# Side-chain edits in a minibinder against a Unionidae cystatin domain-containing protein

The target is a cystatin domain-containing protein from Unionidae.

Target sequence: MARMCGGIGEEMKPTEKVHSMIAEFREEIEQKTGKNFAEFEALKFASQLVAGTNYFIKIKVGPSECIHVRLYEALPHTHEPVKLNAILEGRKIEDAIDYF

Starting minibinder sequence: SFVDELVGMSAAEIQDTTRDRARTMKQSGASAAAIRQMLRDVLRYIRRQIAGLDPADRREVIDWALDVIDDILDEFLGIPPQHPRSANQ

The two are predicted to dock like this:
């Protein structure tokens, strides 16, 4: 699925939906990374239309640190919940969003 | 153009935004041909975004998009939909 990308979009400012999604997934992200982040603010995202939609979201988690997360939203008629599929830690604020 | 507004949207957002556009166009007196052309533009955009996917995934997205288009044509232009896509088979 993510291996065959249909072209990741350009980086965009977070929408209300992006902010809501990372708030929803914050607990799972903290559990999987083993961290309690003092900051947790989306800075940018990019999307990719697949059989569904991948969201690649840059999240500020410290003064000089980001993580990138990949969330997956299936096509609407499936009524599947959004899923957290990947976390990339140790990113710098200036790092570009790349496919992972 | 309207397609520019779709950039960065999920499939669900494209679906909802396109339907809202068709509603606004109908309320403003746009012709059936104008609404059909807008829907063709959306489908063309979707086809471009998925050009790199496996054929099966491309087919799944196109089937969904055609179902969305059929639903919009029925709702705002009174054109009966074809059978829904059988994605749950």
């Amino acid at each position: 699925m993510a291996r065959m990308c249909g072209g990741i979009g350009e980086e965009m400012k977070p929408t209300e939906k992006v902010h809501s999604m990372i708030a929803e997934f914050r607990e799972e992200i903290e559990q999987k990374t083993g961290k309690n982040f003092a900051e947790f603010e989306a800075l940018k995202f990019a999307s990719q239309l697949v059989a569904g939609t991948n969201y690649f979201i840059k999240i500020k988690v410290g003064p000089s640190e980001c993580i990138h997360v990949r969330l997956y939203e299936a096509l609407p008629h499936t009524h599947e919940p959004v899923k957290l599929n990947a976390i990339l830690e140790g990113r710098k604020i200036e790092d570009a969003i790349d496919y992972f | 153009s309207f397609v520019d507004e779709l950039v960065g949207m999920s499939a669900a957002e494209i679906q909802d935004t396109t339907r809202d556009r068709a509603r606004t166009m109908k309320q403003s007196g746009a012709s059936a041909a104008a609404i059909r052309q807008m829907l063709r533009d959306v489908l063309r955009y979707i086809r471009r975004q998925i050009a790199g996917l496996d054929p099966a995934d491309r087919r799944e997205v196109i089937d969904w998009a055609l179902d969305v288009i059929d639903d919009i044509l029925d709702e705002f232009l009174g054109i009966p939909p074809q059978h829904p896509r059988s994605a749950n088979q």

All structures and effects on binding described here are computed predictions, not laboratory measurements.

## 1. Glu13Gln, Ile46Arg, Glu60Lys and Arg85Met

With Glu13Gln, Ile46Arg, Glu60Lys and Arg85Met, predicted affinity decreases sharply. In the starting binder, Glu13 (helix 2) lies against target Lys17, Ile46 (helix 3) grazes target Leu49, and Glu60 (helix 4) rests on target Leu75. Loop residue Arg85 has no stable contact. The variant cannot be placed reliably on the target, so its contacts are unknown. Lost acidic groups or a new charge beside target Leu49 could be responsible. The starting sequence remains the working design.

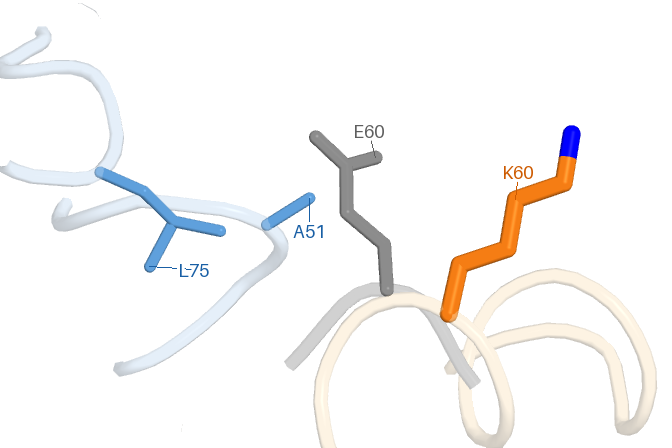
Glu60Lys, overlaid on the earlier pose, with the old side chain in gray, the new one in orange and target Ala51 and Leu75 in blue. Throughout, dashed lines are the polar contacts of just the one model drawn; the text follows the consensus of the predictions, so the two can differ.

## 2. Gly52Tyr

The loop edit Gly52Tyr is predicted to boost binding. The binder's glycine only brushes target Met4 and Cys5. Tyrosine lies against target Gly6 and Gly7 and hydrogen bonds to Gln48 and the backbone of Leu49. Glycines leave the main chain exposed, so this part of the target probably suits a flat ring that can cover the backbone and anchor itself through a hydroxyl. Gly52Tyr enters the working design.

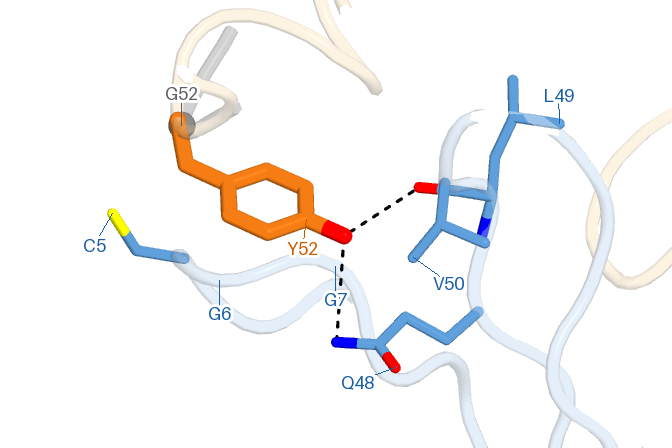
Gly52Tyr with target Gly6, Gly7, Gln48 and Leu49.

## 3. Glu13Lys and Glu60Phe

Pairing Glu13Lys with Glu60Phe makes the modelled interaction much weaker. Binder Glu13 lightly touches target Lys17, whereas Lys13 finds no lasting partner, perhaps because like charges repel. Binder Phe60 keeps the contact with target Leu75 and adds His77, so an extra contact does not ensure a better prediction. The effects of the edits cannot be separated, and neither is kept.

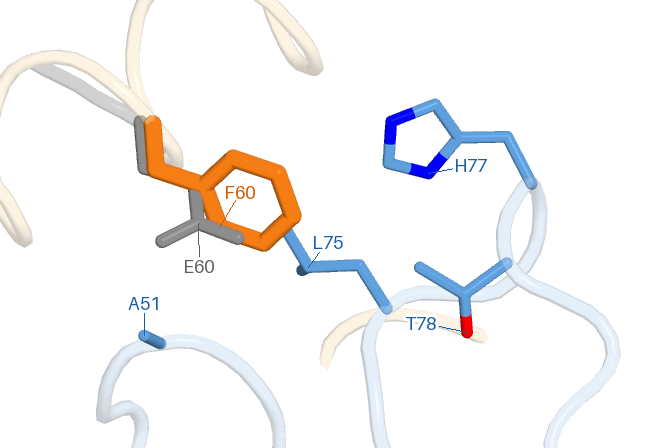
Glu60Phe with target Ala51, Leu75, His77 and Thr78.

## 4. Ala11Leu and Gln37Arg

With Ala11Leu and Gln37Arg, predicted affinity increases. Binder Ala11, in helix 2, hydrogen bonds through its backbone to target Thr53. Leucine preserves that bond and also nestles against target Leu49, Gly52 and Leu75. Nearby, binder Ser10 gains hydrogen bonds to target Lys17 and Glu73, and binder Glu13 settles against Lys17.

Binder position 37, in helix 3, has no persistent contact before or after. Filling a nonpolar patch with Leu11 is therefore the likelier explanation, although that edit is not tested alone. Both edits are carried forward.

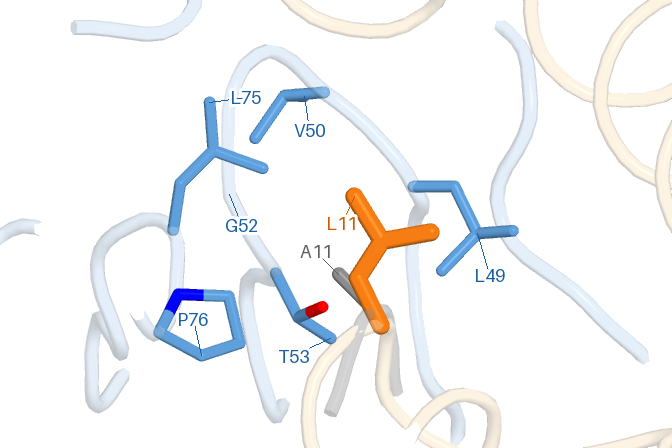
Ala11Leu with target Leu49, Gly52, Thr53 and Leu75.

## 5. Ala12Ser and Trp64Tyr

Together, Ala12Ser and Trp64Tyr are predicted to diminish binding. Binder Ser12, in helix 2, keeps alanine's contact with target Pro76 and adds hydrogen bonds to Lys17 and Glu73. However, binder Ser10 loses its bond to target Glu73, and binder Gln15 no longer rests on Pro76. In helix 4, binder Tyr64 meets target Leu75, Pro76 and His77, as tryptophan does. The new bonds may partly just replace existing contacts, or the smaller ring may cover less surface. The working design is unchanged.

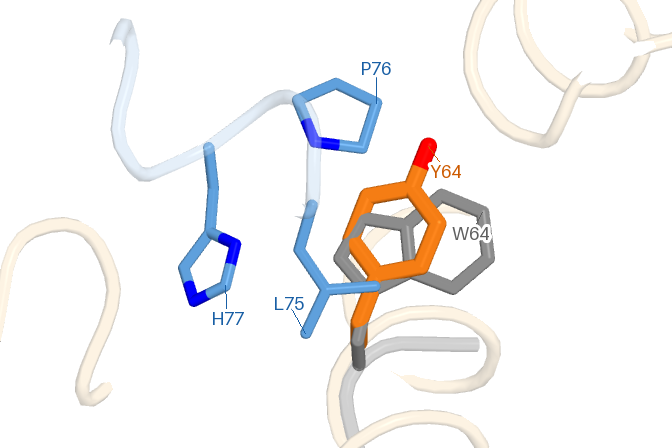
Trp64Tyr with target Leu75, Pro76 and His77.

## 6. Val7Ile, Gln15Lys, Tyr52Met and Asp57Ser

The variant carrying Val7Ile, Gln15Lys, Tyr52Met and Asp57Ser shows a large decrease in predicted affinity. Binder Tyr52 covers target Met4, Gly6 and Gly7 and bonds to the backbone of Gly6 and Leu49. Methionine, with neither ring nor hydroxyl, holds none of these contacts. In helix 4, binder Asp57 sits against target Ala51, which the shorter serine scarcely reaches.

Binder loop position 7 still skims target Met12, and position 15 in helix 2 still meets target Pro76. The losses at positions 52 and 57 are thus the most plausible causes. All four edits are dropped.

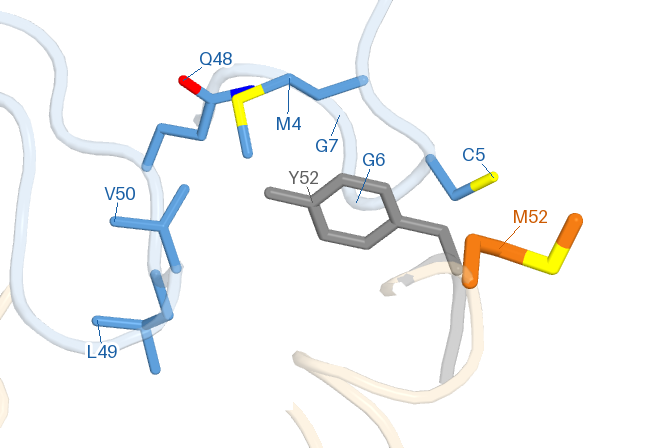
Tyr52Met with target Met4, Gly6, Gly7 and Leu49.

## 7. Tyr52Gly

On the reversion Tyr52Gly, the modelled interaction gets weaker. Glycine gives up the packing against target Met4, Gly6 and Gly7, along with the hydrogen bonds to the target backbone. This single edit mirrors variant 2 and indicates that the tyrosine still contributes when binder Leu11 is present. Tyr52 stays.

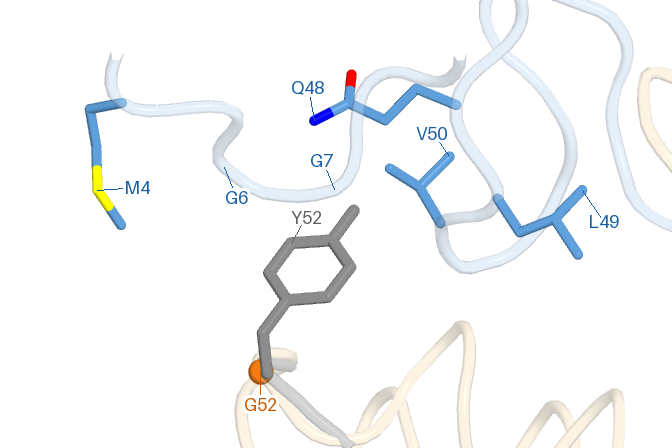
Tyr52Gly with target Met4, Gly6, Gly7 and Leu49.

## 8. Ser10Tyr and Glu60Asp

Combining Ser10Tyr and Glu60Asp is predicted to diminish binding greatly. Binder Ser10, in the loop before helix 2, fits against target Thr53 and Tyr55 and hydrogen bonds to Lys17, Tyr55 and Glu73. Binder Glu60 leans on target Leu75. No dependable complex emerges for the variant. Tyrosine may be too bulky for the serine's polar niche, and aspartate may fall short of Leu75. Neither edit is retained.

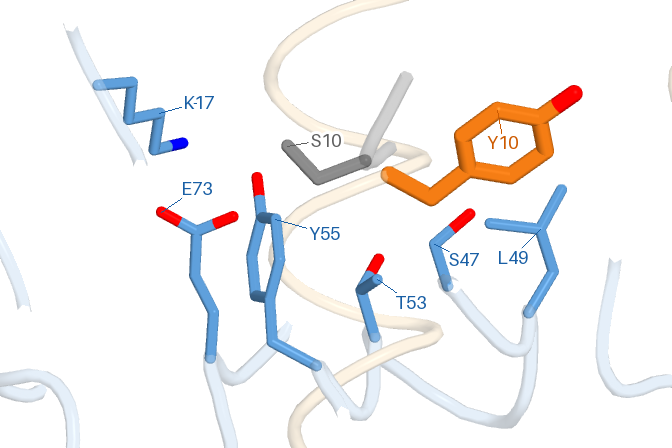
Ser10Tyr, overlaid on the earlier pose, with target Lys17, Thr53, Tyr55 and Glu73.

## 9. Glu13Val

With Glu13Val alone, predicted affinity decreases. Binder Glu13 lies along target Lys17 and hydrogen bonds to Tyr55, while valine maintains no target contact. The effect spreads: binder Ser10 loses its bonds to target Lys17 and Glu73, and binder Ala12 loses its packing against Pro76. A long, acidic side chain beside the target's lysine appears to help organize this polar cluster. The working design keeps Glu13.

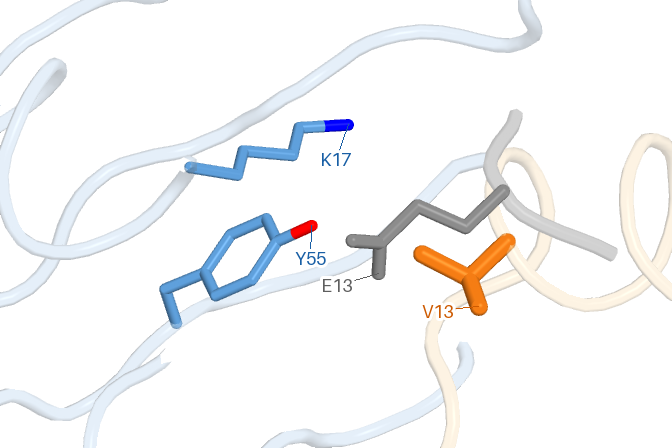
Glu13Val with target Lys17 and Tyr55.

## 10. Met9Leu

Met9Leu leaves predicted affinity essentially unchanged. At this binder loop position, either side chain makes only glancing contact with target Ser47 and Leu49. Exchanging similarly sized nonpolar residues at the margin of the interface presumably alters little. The edit is not adopted.

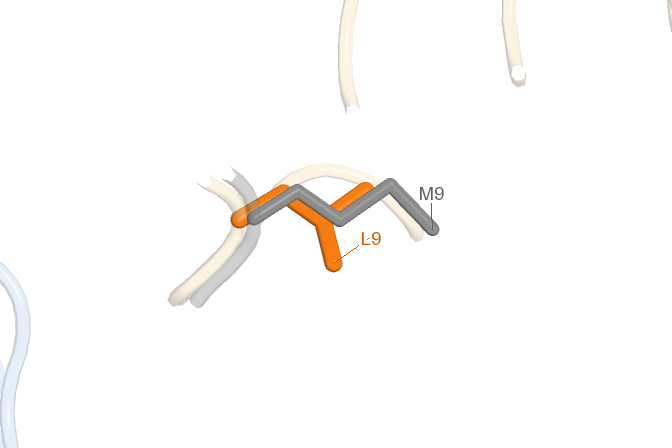
Met9Leu, with no target residue near enough to be drawn.

## 11. Tyr45Phe and Asp54Asn

The conservative edits Tyr45Phe and Asp54Asn make the modelled interaction weaker. Neither binder position 45, in helix 3, nor position 54, in the following loop, engages the target consistently before or after. The contacts do not explain this result, and both edits are discarded.

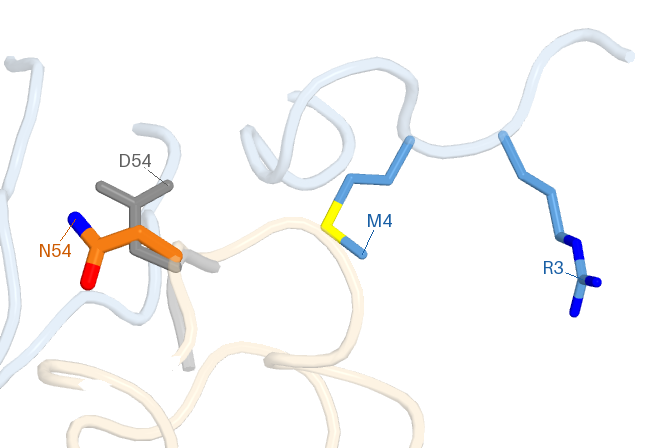
Asp54Asn with target Arg3 and Met4.

## 12. Ala12Gly, Ile14Met, Leu53Phe and Asn88His

When Ala12Gly, Ile14Met, Leu53Phe and Asn88His are introduced, predicted affinity decreases steeply. In the binder loop, Leu53 rests on target Val50, and phenylalanine extends this contact to Leu49. Its neighbor Tyr52, however, loses its packing against target Gly7 and its bond to the Leu49 backbone, which suggests that the new ring displaces it.

Binder Gly12 also lacks the methyl group that meets target Pro76, leaving only faint contact with Glu73 and Pro76. Binder position 14 (helix 2) still grazes target Leu49, and loop position 88 remains without a steady partner. No single edit can be blamed, and none is kept.

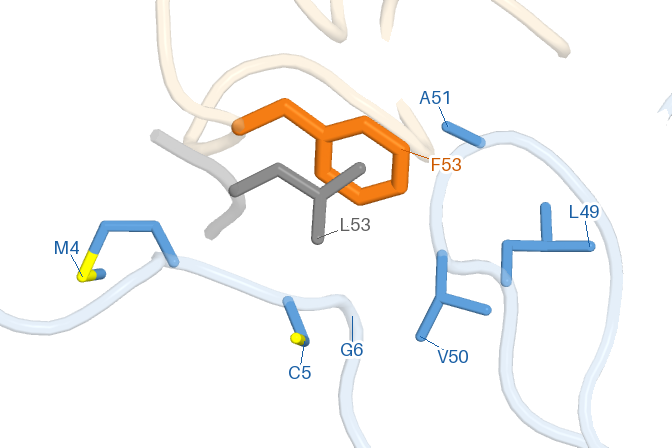
Leu53Phe with target Leu49, Val50 and Ala51.

## 13. Ser10Asp

The single edit Ser10Asp is predicted to diminish binding severely. Binder Ser10 hydrogen bonds to target Lys17, Tyr55 and Glu73, whereas the variant has no trustworthy placement. A serine hydroxyl can both donate and accept hydrogen bonds. Aspartate is larger, normally only accepts, and would bring negative charge close to target Glu73. Taken with variant 8, this suggests a site suited to a small, neutral hydroxyl side chain. Ser10 is retained.

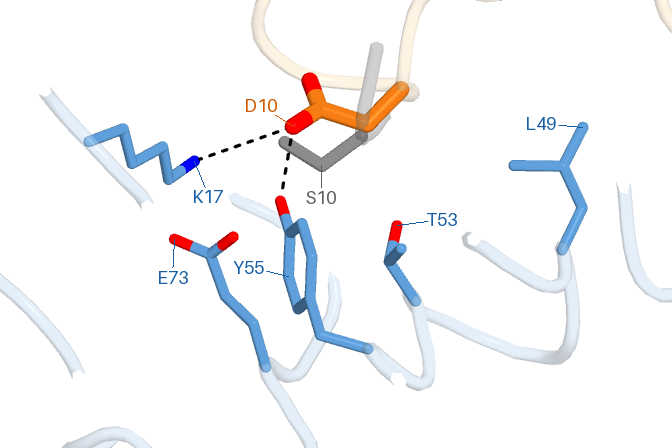
Ser10Asp with target Lys17, Thr53, Tyr55 and Glu73.

## 14. Glu13Tyr and Glu60Lys

With Glu13Tyr and Glu60Lys, the modelled interaction gets far weaker. In the working design, Glu13 engages target Lys17 and Tyr55, and Glu60 meets target Leu75. The variant's position on the target is too uncertain to assign contacts. Losing the carboxylate at position 13 probably contributes, as in variant 9, but the share due to Lys60 is unknown. Both glutamates stay.

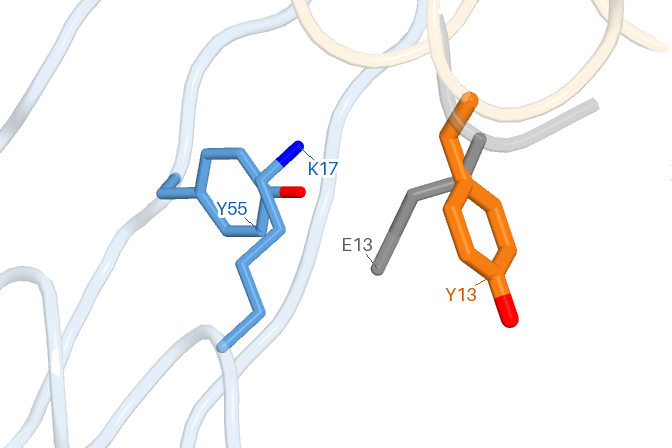
Glu13Tyr, overlaid on the earlier pose, with target Lys17 and Tyr55.

## 15. Leu11Tyr, Ala12Ser, Ala22Val and Trp64Tyr

The combination of Leu11Tyr, Ala12Ser, Ala22Val and Trp64Tyr is predicted to boost binding. Binder Tyr11 keeps leucine's contacts with target Leu49, Gly52, Thr53 and Leu75. It also reaches Pro76 and hydrogen bonds to the backbone of Val50. Binder Ser12 again adds bonds to target Lys17 and Glu73, binder Tyr64 preserves tryptophan's contacts, and binder Gln15 again loses target Pro76. Position 22, in binder helix 2, has no regular contact with either side chain.

Ala12Ser and Trp64Tyr by themselves decrease predicted affinity in variant 5, so the reversal depends on Leu11Tyr, Ala22Val or both. The contacts point to Tyr11, whose ring can cover the nonpolar patch while its hydroxyl pairs with the target backbone. All four edits join the working design.

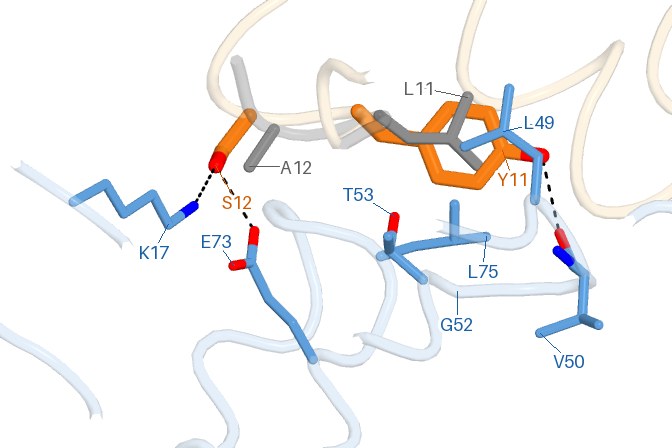
Leu11Tyr and Ala12Ser with target Lys17, Leu49, Val50, Glu73 and Leu75.

## 16. Ile14Thr, Arg48Asn, Ile50Glu and Asp57Ile

After Ile14Thr, Arg48Asn, Ile50Glu and Asp57Ile, predicted affinity decreases greatly. Binder Ile14 and Ile50 (helix 3) both lightly touch target Leu49, binder Asp57 rests on target Ala51, and binder Arg48 (helix 3) has no stable contact. The variant yields no reliable complex. Polar or charged replacements for the isoleucines may suit target Leu49 poorly or disturb the binder's own packing, but the edits cannot be disentangled. None is carried forward.

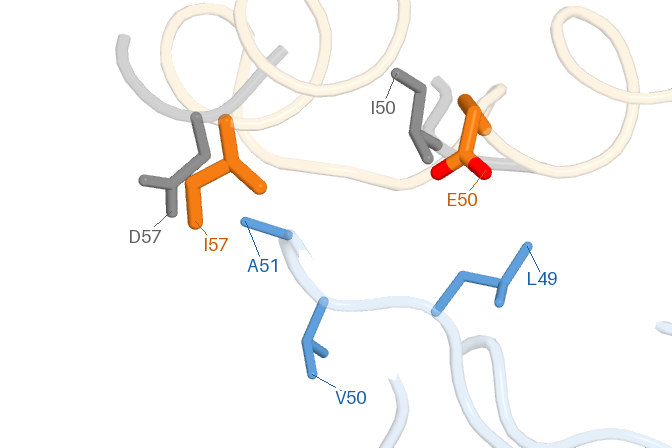
Ile50Glu and Asp57Ile with target Leu49, Val50 and Ala51.

## Final design

The best design overall is variant 15, which differs from the start by Ala11Tyr, Ala12Ser, Ala22Val, Gln37Arg, Gly52Tyr and Trp64Tyr. Its modelled interaction is far stronger than that of the starting design, and its interface is predicted with confidence.

Final sequence: SFVDELVGMSYSEIQDTTRDRVRTMKQSGASAAAIRRMLRDVLRYIRRQIAYLDPADRREVIDYALDVIDDILDEFLGIPPQHPRSANQ

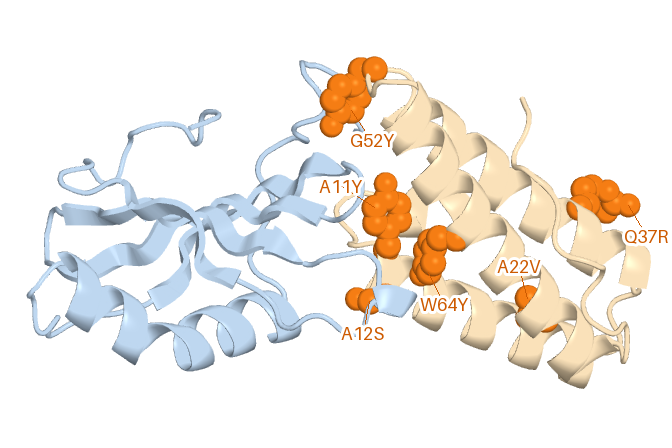
The final complex, with the target in pale blue, the binder in pale orange and side chains that differ from the start as orange spheres.

## What the predictions favor for this target

The predictions favor side chains that cover the target's loops and hydrogen bond to their backbone. Binder Tyr52 does so at target Gly6, Gly7 and Leu49, and is supported by single edits in both directions. Position 11 appears to suit a large residue against target Leu49, Gly52 and Leu75, with tyrosine also bonding to Val50, although this evidence comes from combined edits.

Facing target Lys17, Tyr55 and Glu73, the favored binder residues are a small, neutral serine at position 10 and glutamate at 13. Ser12 joins this network, and an aromatic residue at 64 covers target Leu75 to His77, but neither Ala12Ser nor Trp64Tyr is shown to help alone. Completing the interface, the backbone of binder Gly8 bonds to target Ser47, Gln49 meets target Leu49, Leu53 meets target Val50, Asp57 and Val61 meet target Ala51, and Glu60 meets target Leu75.

The predictions argue most directly against aspartate at binder position 10 and against removing Glu13 or Tyr52. Added bulk at 10 or 53, polar residues at 14 and 50, and replacement of Asp57 or Glu60 also warrant caution, though each is tested only alongside other edits. New contacts seem most useful when the hydrogen bonding around binder Ser10 and Tyr52 largely survives them.